Target, type-4 uracil-DNA glycosylase: MKNGGISALNKDIKKCQKCRLSETRINPLCGEGNINSKILFIAQAPGENEDREGRMFIGPSGKVLDKLLLKADIDRKEIYMTNLIKCMLPKNRKPKQDEIKICSNYLNEEIELINPKILVPLGYYAIKYIFEKYDISFPSKENFHKICGNQIIIKNKIIFPLQHPASVLYDNSREDEMIKNYKKLKLLIDDCY

Starting design, a 63-residue minibinder: QLEDLLDPDNDDFDDDDVDYSEVFKELAPIFKDLKANGTTEEGRKLKPSIDLFLFMIASQIFG

This is the structural model for those sequences.
């Protein structure tokens, strides 16, 4: 059962000690939102505010996300959000491949249990993982941003890669394109209902 | 050294002593300058890697 399975998975995440990140995190982050959602957002890893508070998207990136969702008329309560990596990366370093391999098993279980129609990986590592999972050819670094906002249809799912909201915080010229892409996402969401 | 740090797929780089928040502070203005003013061929080649690096780390710093 979906609700019981998510609850059991979240208990496993909260006590997880499978990789080195368990030694440095404060709070591992479970997914949040509507477990019956057809839309799953997949971010990279907890930031400092999220690690401290135990909740997703409560820092400056979360404020950008809220603005983008509002501009596109997407109700945050109607989506399910999770991370590729459930534990904060010490000193904000890049994730290691063995950390991704170990922790992504939780994401795979979340995908099975939520069973979304639309997967929205946010940013480089989340997009790369999802593309590998569904055997999609991954672009060069120069072309990476060009795939964002363009749907990919895989059997009975849609992959809709997006830039992480944090990109607006260091390059505010991207905000208009991101709003446009969130409005495209809204159209896909409406087609699912 | 910088190329290894910026490469999101380089798992073998020893970054134990790297303060990624400080690297972000150094590279963000460089990225803005590269975007606004154009630069040498070398600068244009590095811009996508700097962008990806800033993108990755911003999600953690501002999260």
């Amino acid at each position: 059962m979906k609700n019981g399975g998510i609850s059991a998975l979240n208990k496993d995440i909260k006590k997880c000690q499978k990789c080195r990140l368990s030694e440095t995190r404060i709070n591992p982050l479970c997914g949040e939102g509507n477990i019956n959602s057809k839309i799953l957002f997949i971010a990279q890893a907890p930031g400092e505010n999220e690690d401290r508070e135990g909740r997703m998207f409560i820092g400056p990136s979360g404020k950008v996300l809220d603005k983008l969702l509002l501009k596109a008329d997407i109700d945050r309560k109607e989506i399910y959000m999770t991370n590729l990596i459930k534990c904060m990366l010490p000193k904000n370093r890049k994730p290691k491949q063995d950390e991704i391999k170990i922790c992504s098993n939780y994401l795979n279980e979340e995908i099975e249990l939520i069973n979304p129609k639309i997967l929205v990986p946010l940013g480089y590592y989340a997009i790369k993982y999802i593309f590998e999972k569904y055997d999609i050819s991954f672009p060069s670094k120069e072309n990476f941003h060009k795939i964002c906002g363009n749907q990919i249809i895989i059997k009975n799912k849609i992959i809709f890669p997006l830039q992480h909201p944090a990109s607006v915080l260091y390059d505010n010229s991207r905000e208009d394109e991101m709003i446009k892409n969130y409005k495209k996402l809204k159209l896909l969401i409406d087609d699912c209902y | 050294q910088l190329e290894d740090l910026l490469d999101p797929d380089n798992d073998d780089f020893d970054d134990d002593d790297v303060d990624y928040s400080e690297v972000f502070k150094e590279l963000a203005p460089i990225f803005k300058d590269l975007k606004a003013n154009g630069t040498t061929e070398e600068g244009r080649k590095l811009k996508p890697s700097i962008d990806l690096f800033l993108f990755m780390i911003a999600s953690q710093i501002f999260g």

The site on the target combines a basic stretch (Arg93, Lys94, Lys96) with a largely aromatic surface (Tyr124, Phe144, His164, Tyr170) bordered by Arg174. The binder's acidic N-terminal region meets the basic stretch, and its fourth helix lies across the aromatic surface. All structures and outcomes described here are computed predictions rather than measurements.

## Variant 1: D51Q and L54Y

Scoring D51Q with L54Y suggests far poorer binding than the starting design. In the binder's fourth helix, Asp51 forms a salt bridge with target Arg174 and hydrogen bonds with His145 and Tyr170, while binder Leu54 rests against that same tyrosine. The variant has no reliable docked position. Lost charge or added bulk could be responsible.

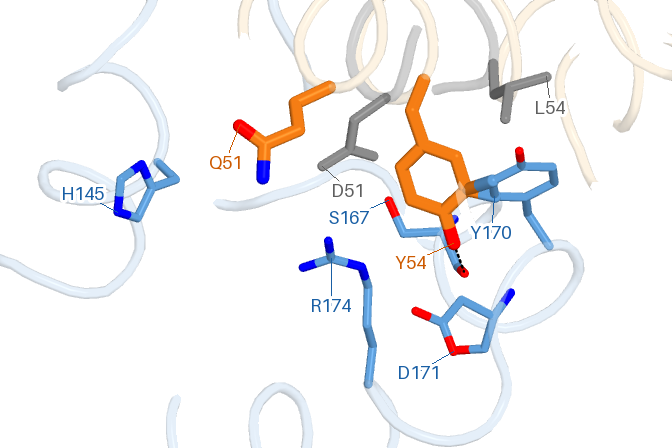
D51Q and L54Y, with old side chains gray, new ones orange, and target residues, including His145, Tyr170 and Arg174, blue. In every panel, a dashed line is a polar contact in that particular model; some don't hold up in repeat predictions, and the text doesn't count them.

## Variant 2: D11E and D51Y

The D11E and D51Y variant should bind far less tightly than the running best, and its placement is uncertain. Binder Asp11, in a loop against target Lys96 and Gln97, lengthens but keeps its charge. Tyrosine at binder position 51 cannot form the salt bridge, making it the likelier culprit, though neither edit is tested alone.

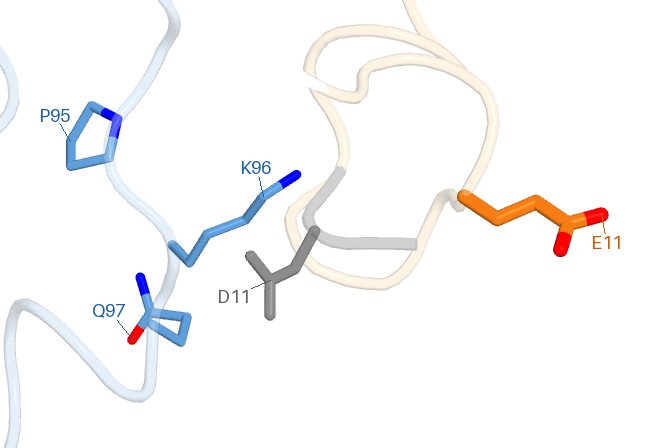
D11E laid onto the earlier pose, near target Pro95, Lys96 and Gln97.

## Variant 3: D11Y and I57Y

Carrying D11Y and I57Y, the binder is predicted to bind much less readily. Asp11 touches target Lys96 and Gln97, and binder Ile57 touches target Asn92, but neither tyrosine finds a lasting partner. The binder shifts, losing backbone hydrogen bonds to target Lys94, perhaps because the original arrangement cannot house both rings.

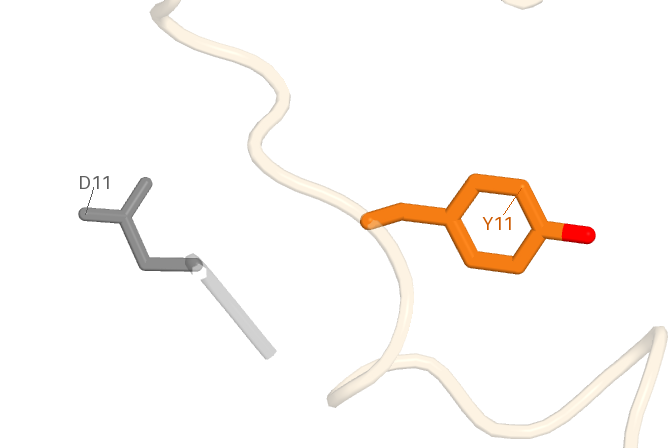
D11Y, with the old binder laid onto the new pose and no target residue near enough to draw.

## Variant 4: A58F

When A58F enters the fourth helix, predicted affinity falls sharply. Binder Ala58 fits against target Ala166 and Tyr170. Phenylalanine keeps both and reaches Ser167, but contacts elsewhere rearrange, and binder Phe31 leaves target Asp171. The position appears too confined for a ring.

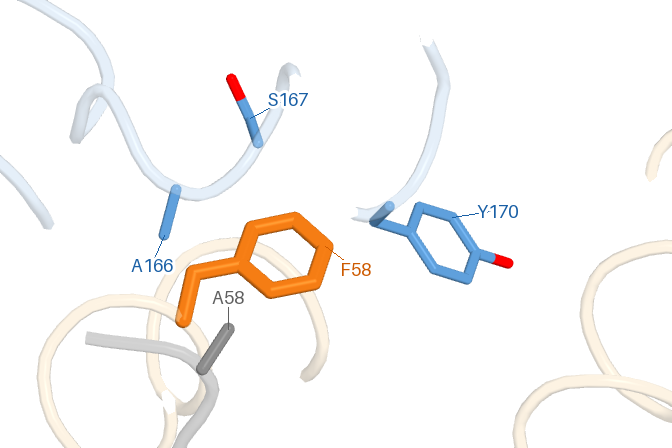
A58F beside target Ala166, Ser167 and Tyr170.

## Variant 5: S59A and Q60N

Predicted binding under S59A and Q60N is improved, and this variant becomes the running best. Near the fourth helix's end, Ala59 keeps serine's contact with target His164 and adds Gln44. Binder Asn60 retains hydrogen bonds to target Gln44 and the Asn92 backbone, and trades contacts with Glu48 and Leu89 for a bond to the Arg93 backbone. The shorter amide may suit this target loop, but the two edits share the credit.

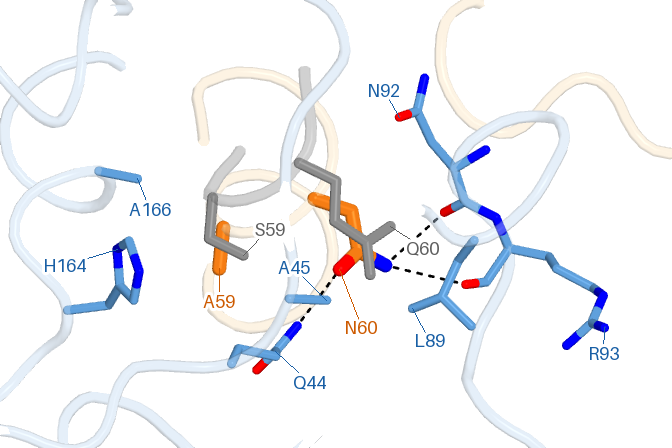
S59A and Q60N among target Gln44, Asn92, Arg93 and His164.

## Variant 6: P48A and L54K

The model says P48A with L54K greatly weakens the interface. In the fourth helix, Ala48 meets target Glu142, which proline only grazes, and binder Lys54 retains leucine's contact with target Tyr170. However, binder Lys35 loses its bonds to target Asp171 and Ser173. A new positive charge near target Arg174 may unsettle this polar network.

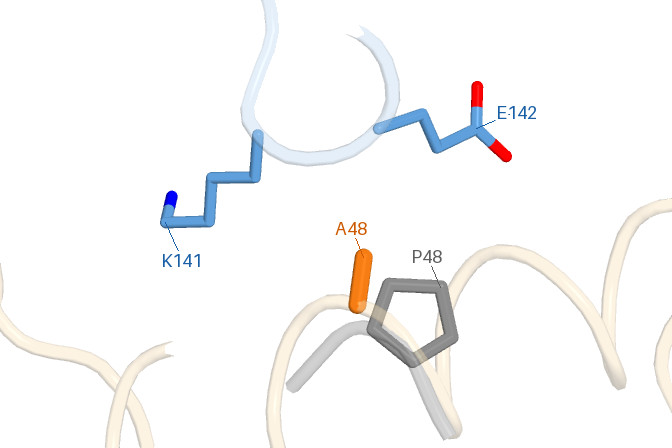
P48A beside target Lys141 and Glu142.

## Variant 7: N10F and F31Y

Scoring N10F with F31Y suggests essentially unchanged binding, so neither is kept. Binder loop position 10 goes from brushing target Lys94 to a backbone hydrogen bond with it. In the third helix, Tyr31 preserves phenylalanine's packing and adds hydrogen bonds to target Asp171 and Arg174. These may merely replace bonds to water.

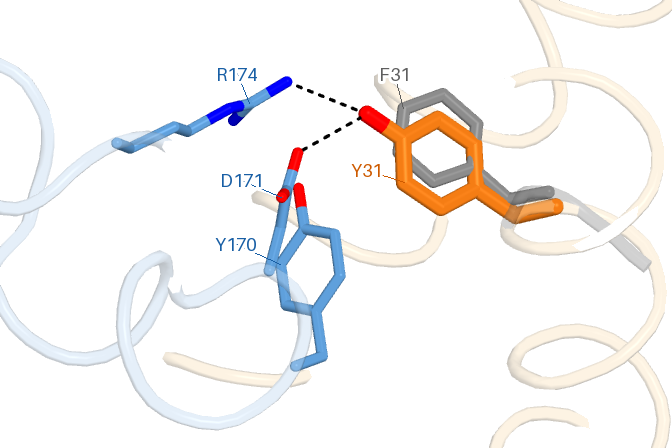
F31Y beside target Tyr170, Asp171 and Arg174.

## Variant 8: D16N and N60D

The D16N and N60D variant should bind far less tightly than the running best, and no dependable complex emerges. Binder Asp16, in the second helix, only skims target Lys91, whereas binder Asn60 bonds to the target backbone at Asn92 and Arg93. Aspartate lacks the amide's hydrogen-bond donor, a plausible but unproven cause.

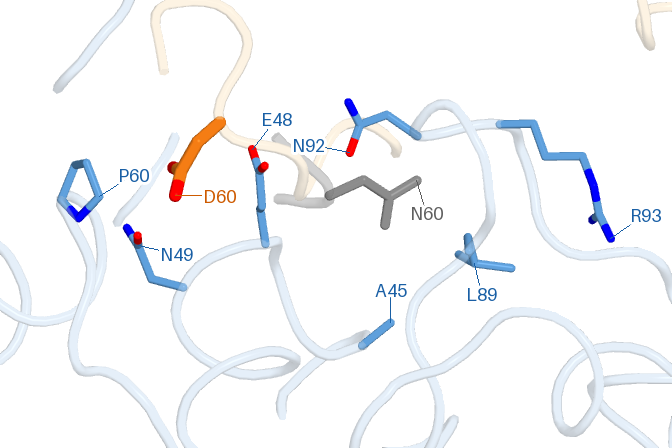
N60D laid onto the earlier pose, near target Glu48, Asn92 and Arg93.

## Variant 9: D51K and A58Y

With D51K and A58Y, the binder is expected to bind much less readily, and it cannot be placed with confidence. Lysine reverses the charge facing target Arg174, while tyrosine puts a ring where alanine meets target Ala166 and Tyr170. Repulsion and crowding may both contribute.

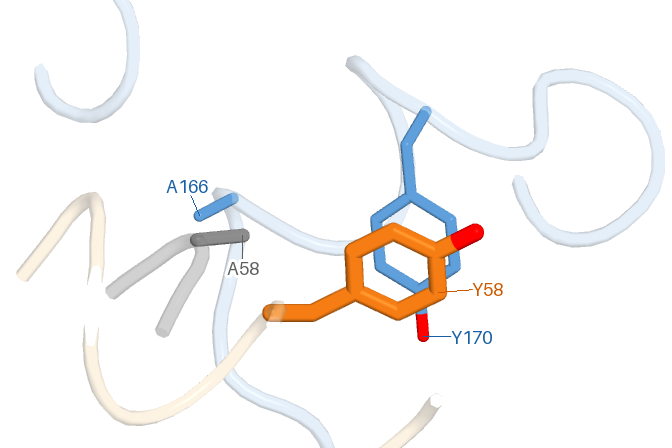
A58Y laid onto the earlier pose, beside target Ala166 and Tyr170.

## Variant 10: F55M

When F55M is introduced, predicted affinity rises, and the edit joins the running best. Midway along the fourth helix, Phe55 contacts a broad patch that includes target Gly123, Tyr124 and His145. Methionine gives these up, keeps Gln163, His164 and Ser167, and adds packing against Tyr170. Its flexible chain probably fits the recess more comfortably than a rigid ring.

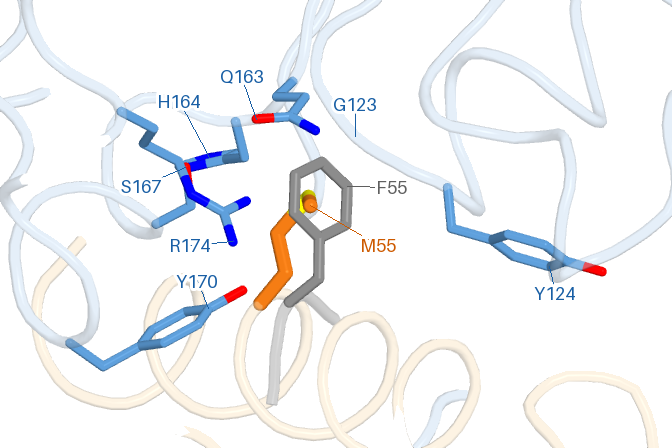
F55M among target Gln163, His164, Ser167 and Tyr170.

## Variant 11: M56Q and A59S

Modelled binding under M56Q and A59S is preserved, and the running best stands. Binder Gln56 loses methionine's contact with target Lys94 but gains a hydrogen bond to Tyr125. Binder Ser59 stays against target His164 and bonds to Gln44. The polar gains may offset the lost packing.

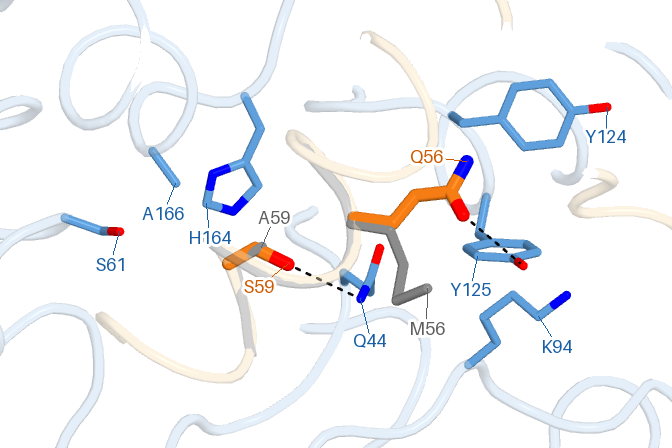
M56Q and A59S near target Gln44, Lys94, Tyr125 and His164.

## Variant 12: Y20E and L52D

The model has Y20E with L52D severely weakening the interface, leaving no trustworthy arrangement. Binder Tyr20, in the third helix, lies along target Asn92, Arg93 and Lys94. Binder Leu52 nestles among target Tyr124, Lys141 and Phe144. Despite the nearby lysines, a pair of acids apparently cannot replace this packing.

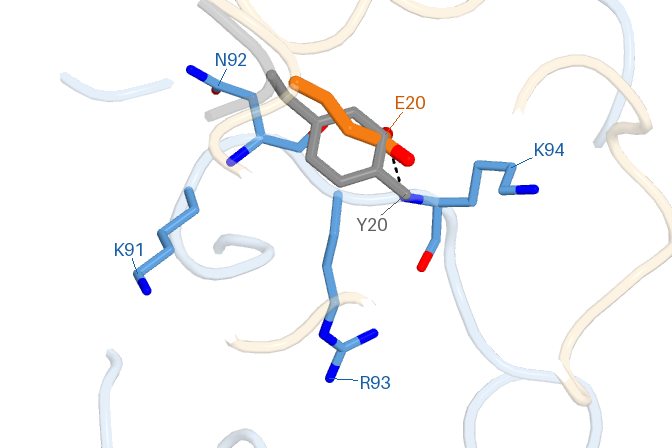
Y20E beside target Lys91, Asn92, Arg93 and Lys94.

## Variant 13: D15L and I57A

Scoring D15L with I57A suggests better binding, and both are carried forward. In the second helix, Leu15 gives up aspartate's salt bridge to target Lys96 and hardly reaches Lys94, but binder Asp16 now pairs with target Arg93 and Lys96. Binder Ala57 sheds a marginal contact with target Asn92. The benefit seems indirect and cannot be assigned to either edit.

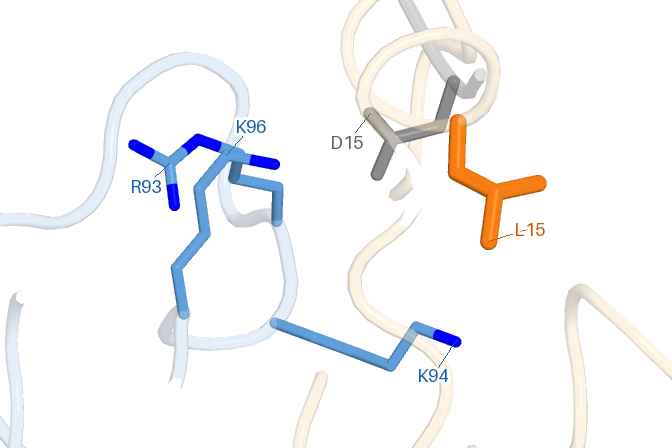
D15L near target Arg93, Lys94 and Lys96.

## Variant 14: M55Y and A59I

The M55Y and A59I variant should bind far less tightly than the running best. Binder Tyr55 adds hydrogen bonds to the target backbone at Gly123 and His164, and binder Ile59 adds packing against target Gln44. Yet binder Met56, Asn60 and Gly63 lose backbone bonds to target Gln44, Glu48 and Asn49, respectively. The added bulk may pry the helix end away.

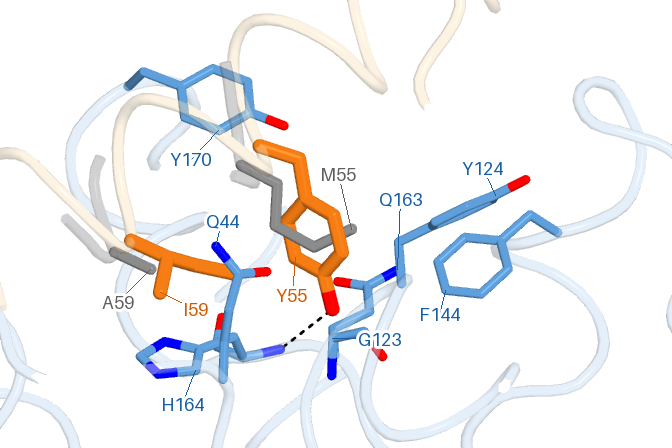
M55Y and A59I among target Gln44, Gly123, His164 and Tyr170.

## Variant 15: D51E

Bearing D51E alone, the binder is predicted to bind much less readily. Glutamate retains the salt bridge with target Arg174 but loses aspartate's hydrogen bonds to Tyr170. Charge alone therefore seems insufficient, since an extra methylene probably misplaces the carboxylate.

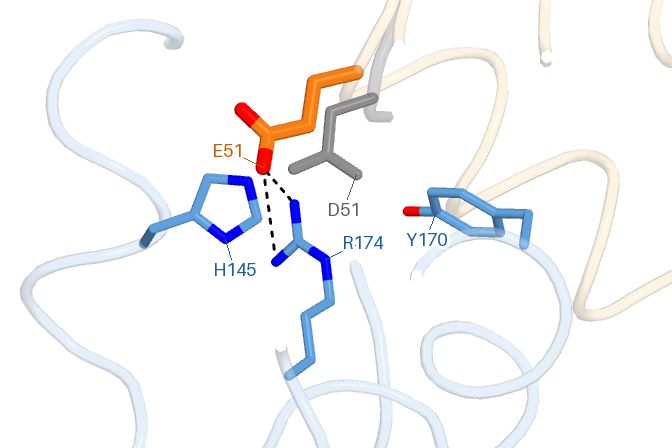
D51E beside target His145, Tyr170 and Arg174.

## Variant 16: F13Y and R44K

When F13Y and R44K go in, computed affinity holds, and neither is adopted. Binder Phe13, in the second helix, leans on target Arg20 and Lys96, while tyrosine only grazes Lys96. Binder position 44 has no persistent partner with either side chain. Both positions appear peripheral.

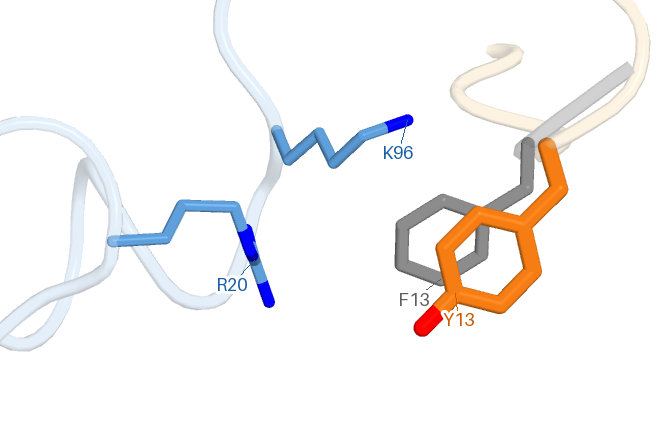
F13Y near target Arg20 and Lys96.

## Variant 17: P8L and P48I

Predicted binding under P8L and P48I is about the same, so the running best stays. In the binder's loop, Leu8 keeps target Tyr124 but loses proline's packing against Tyr125 and Lys141. Binder Ile48 reaches target Lys141 as well as Glu142. The changes may cancel.

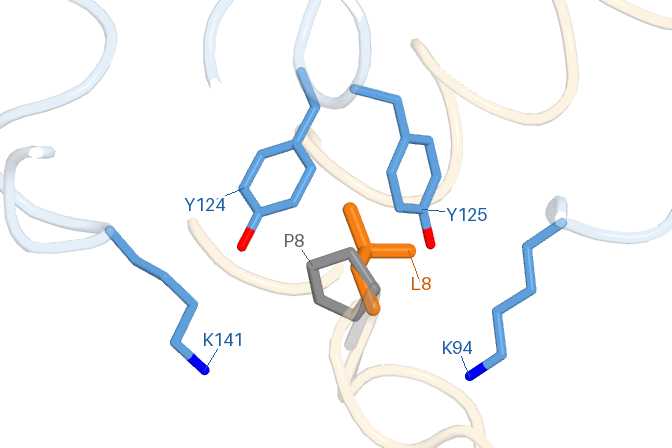
P8L near target Lys94, Tyr124, Tyr125 and Lys141.

## What the target favors

The overall best design carries D15L, F55M, I57A, S59A and Q60N. It is predicted to bind far better than the start, with a confidently modelled interface.

Final design: QLEDLLDPDNDDFDLDDVDYSEVFKELAPIFKDLKANGTTEEGRKLKPSIDLFLMMAAANIFG

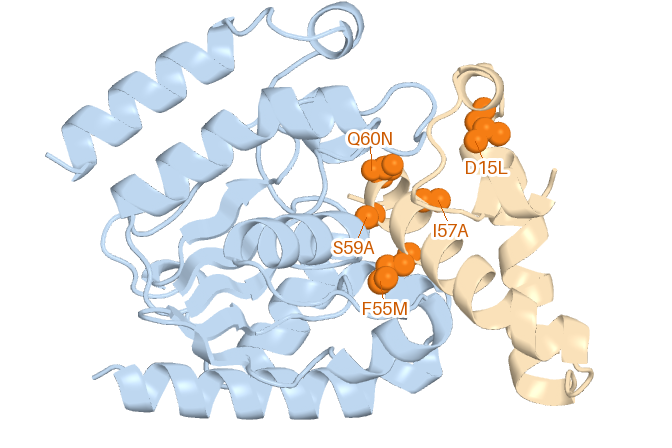
The final complex, with the target pale blue, the binder pale orange and side chains that differ from the start as orange spheres.

The predictions favor a closely fitted fourth helix. On the binder, that means aspartate at 51 for target Tyr170 and Arg174, flexible methionine at 55, and small residues at 58 and 59. Paired edits lend less direct support to leucines at 52 and 54, a neutral amide at 60 and tyrosine at 20. Binder Asp11 and Asp16 complement the target's basic stretch.

The changes to avoid in the binder are replacing Asp51, even with glutamate, putting a ring at 58, enlarging 55 and 59 together, and probably placing charge at 52, 54 or 60. Added contacts appear to matter less than a fit that preserves the surrounding hydrogen bonds.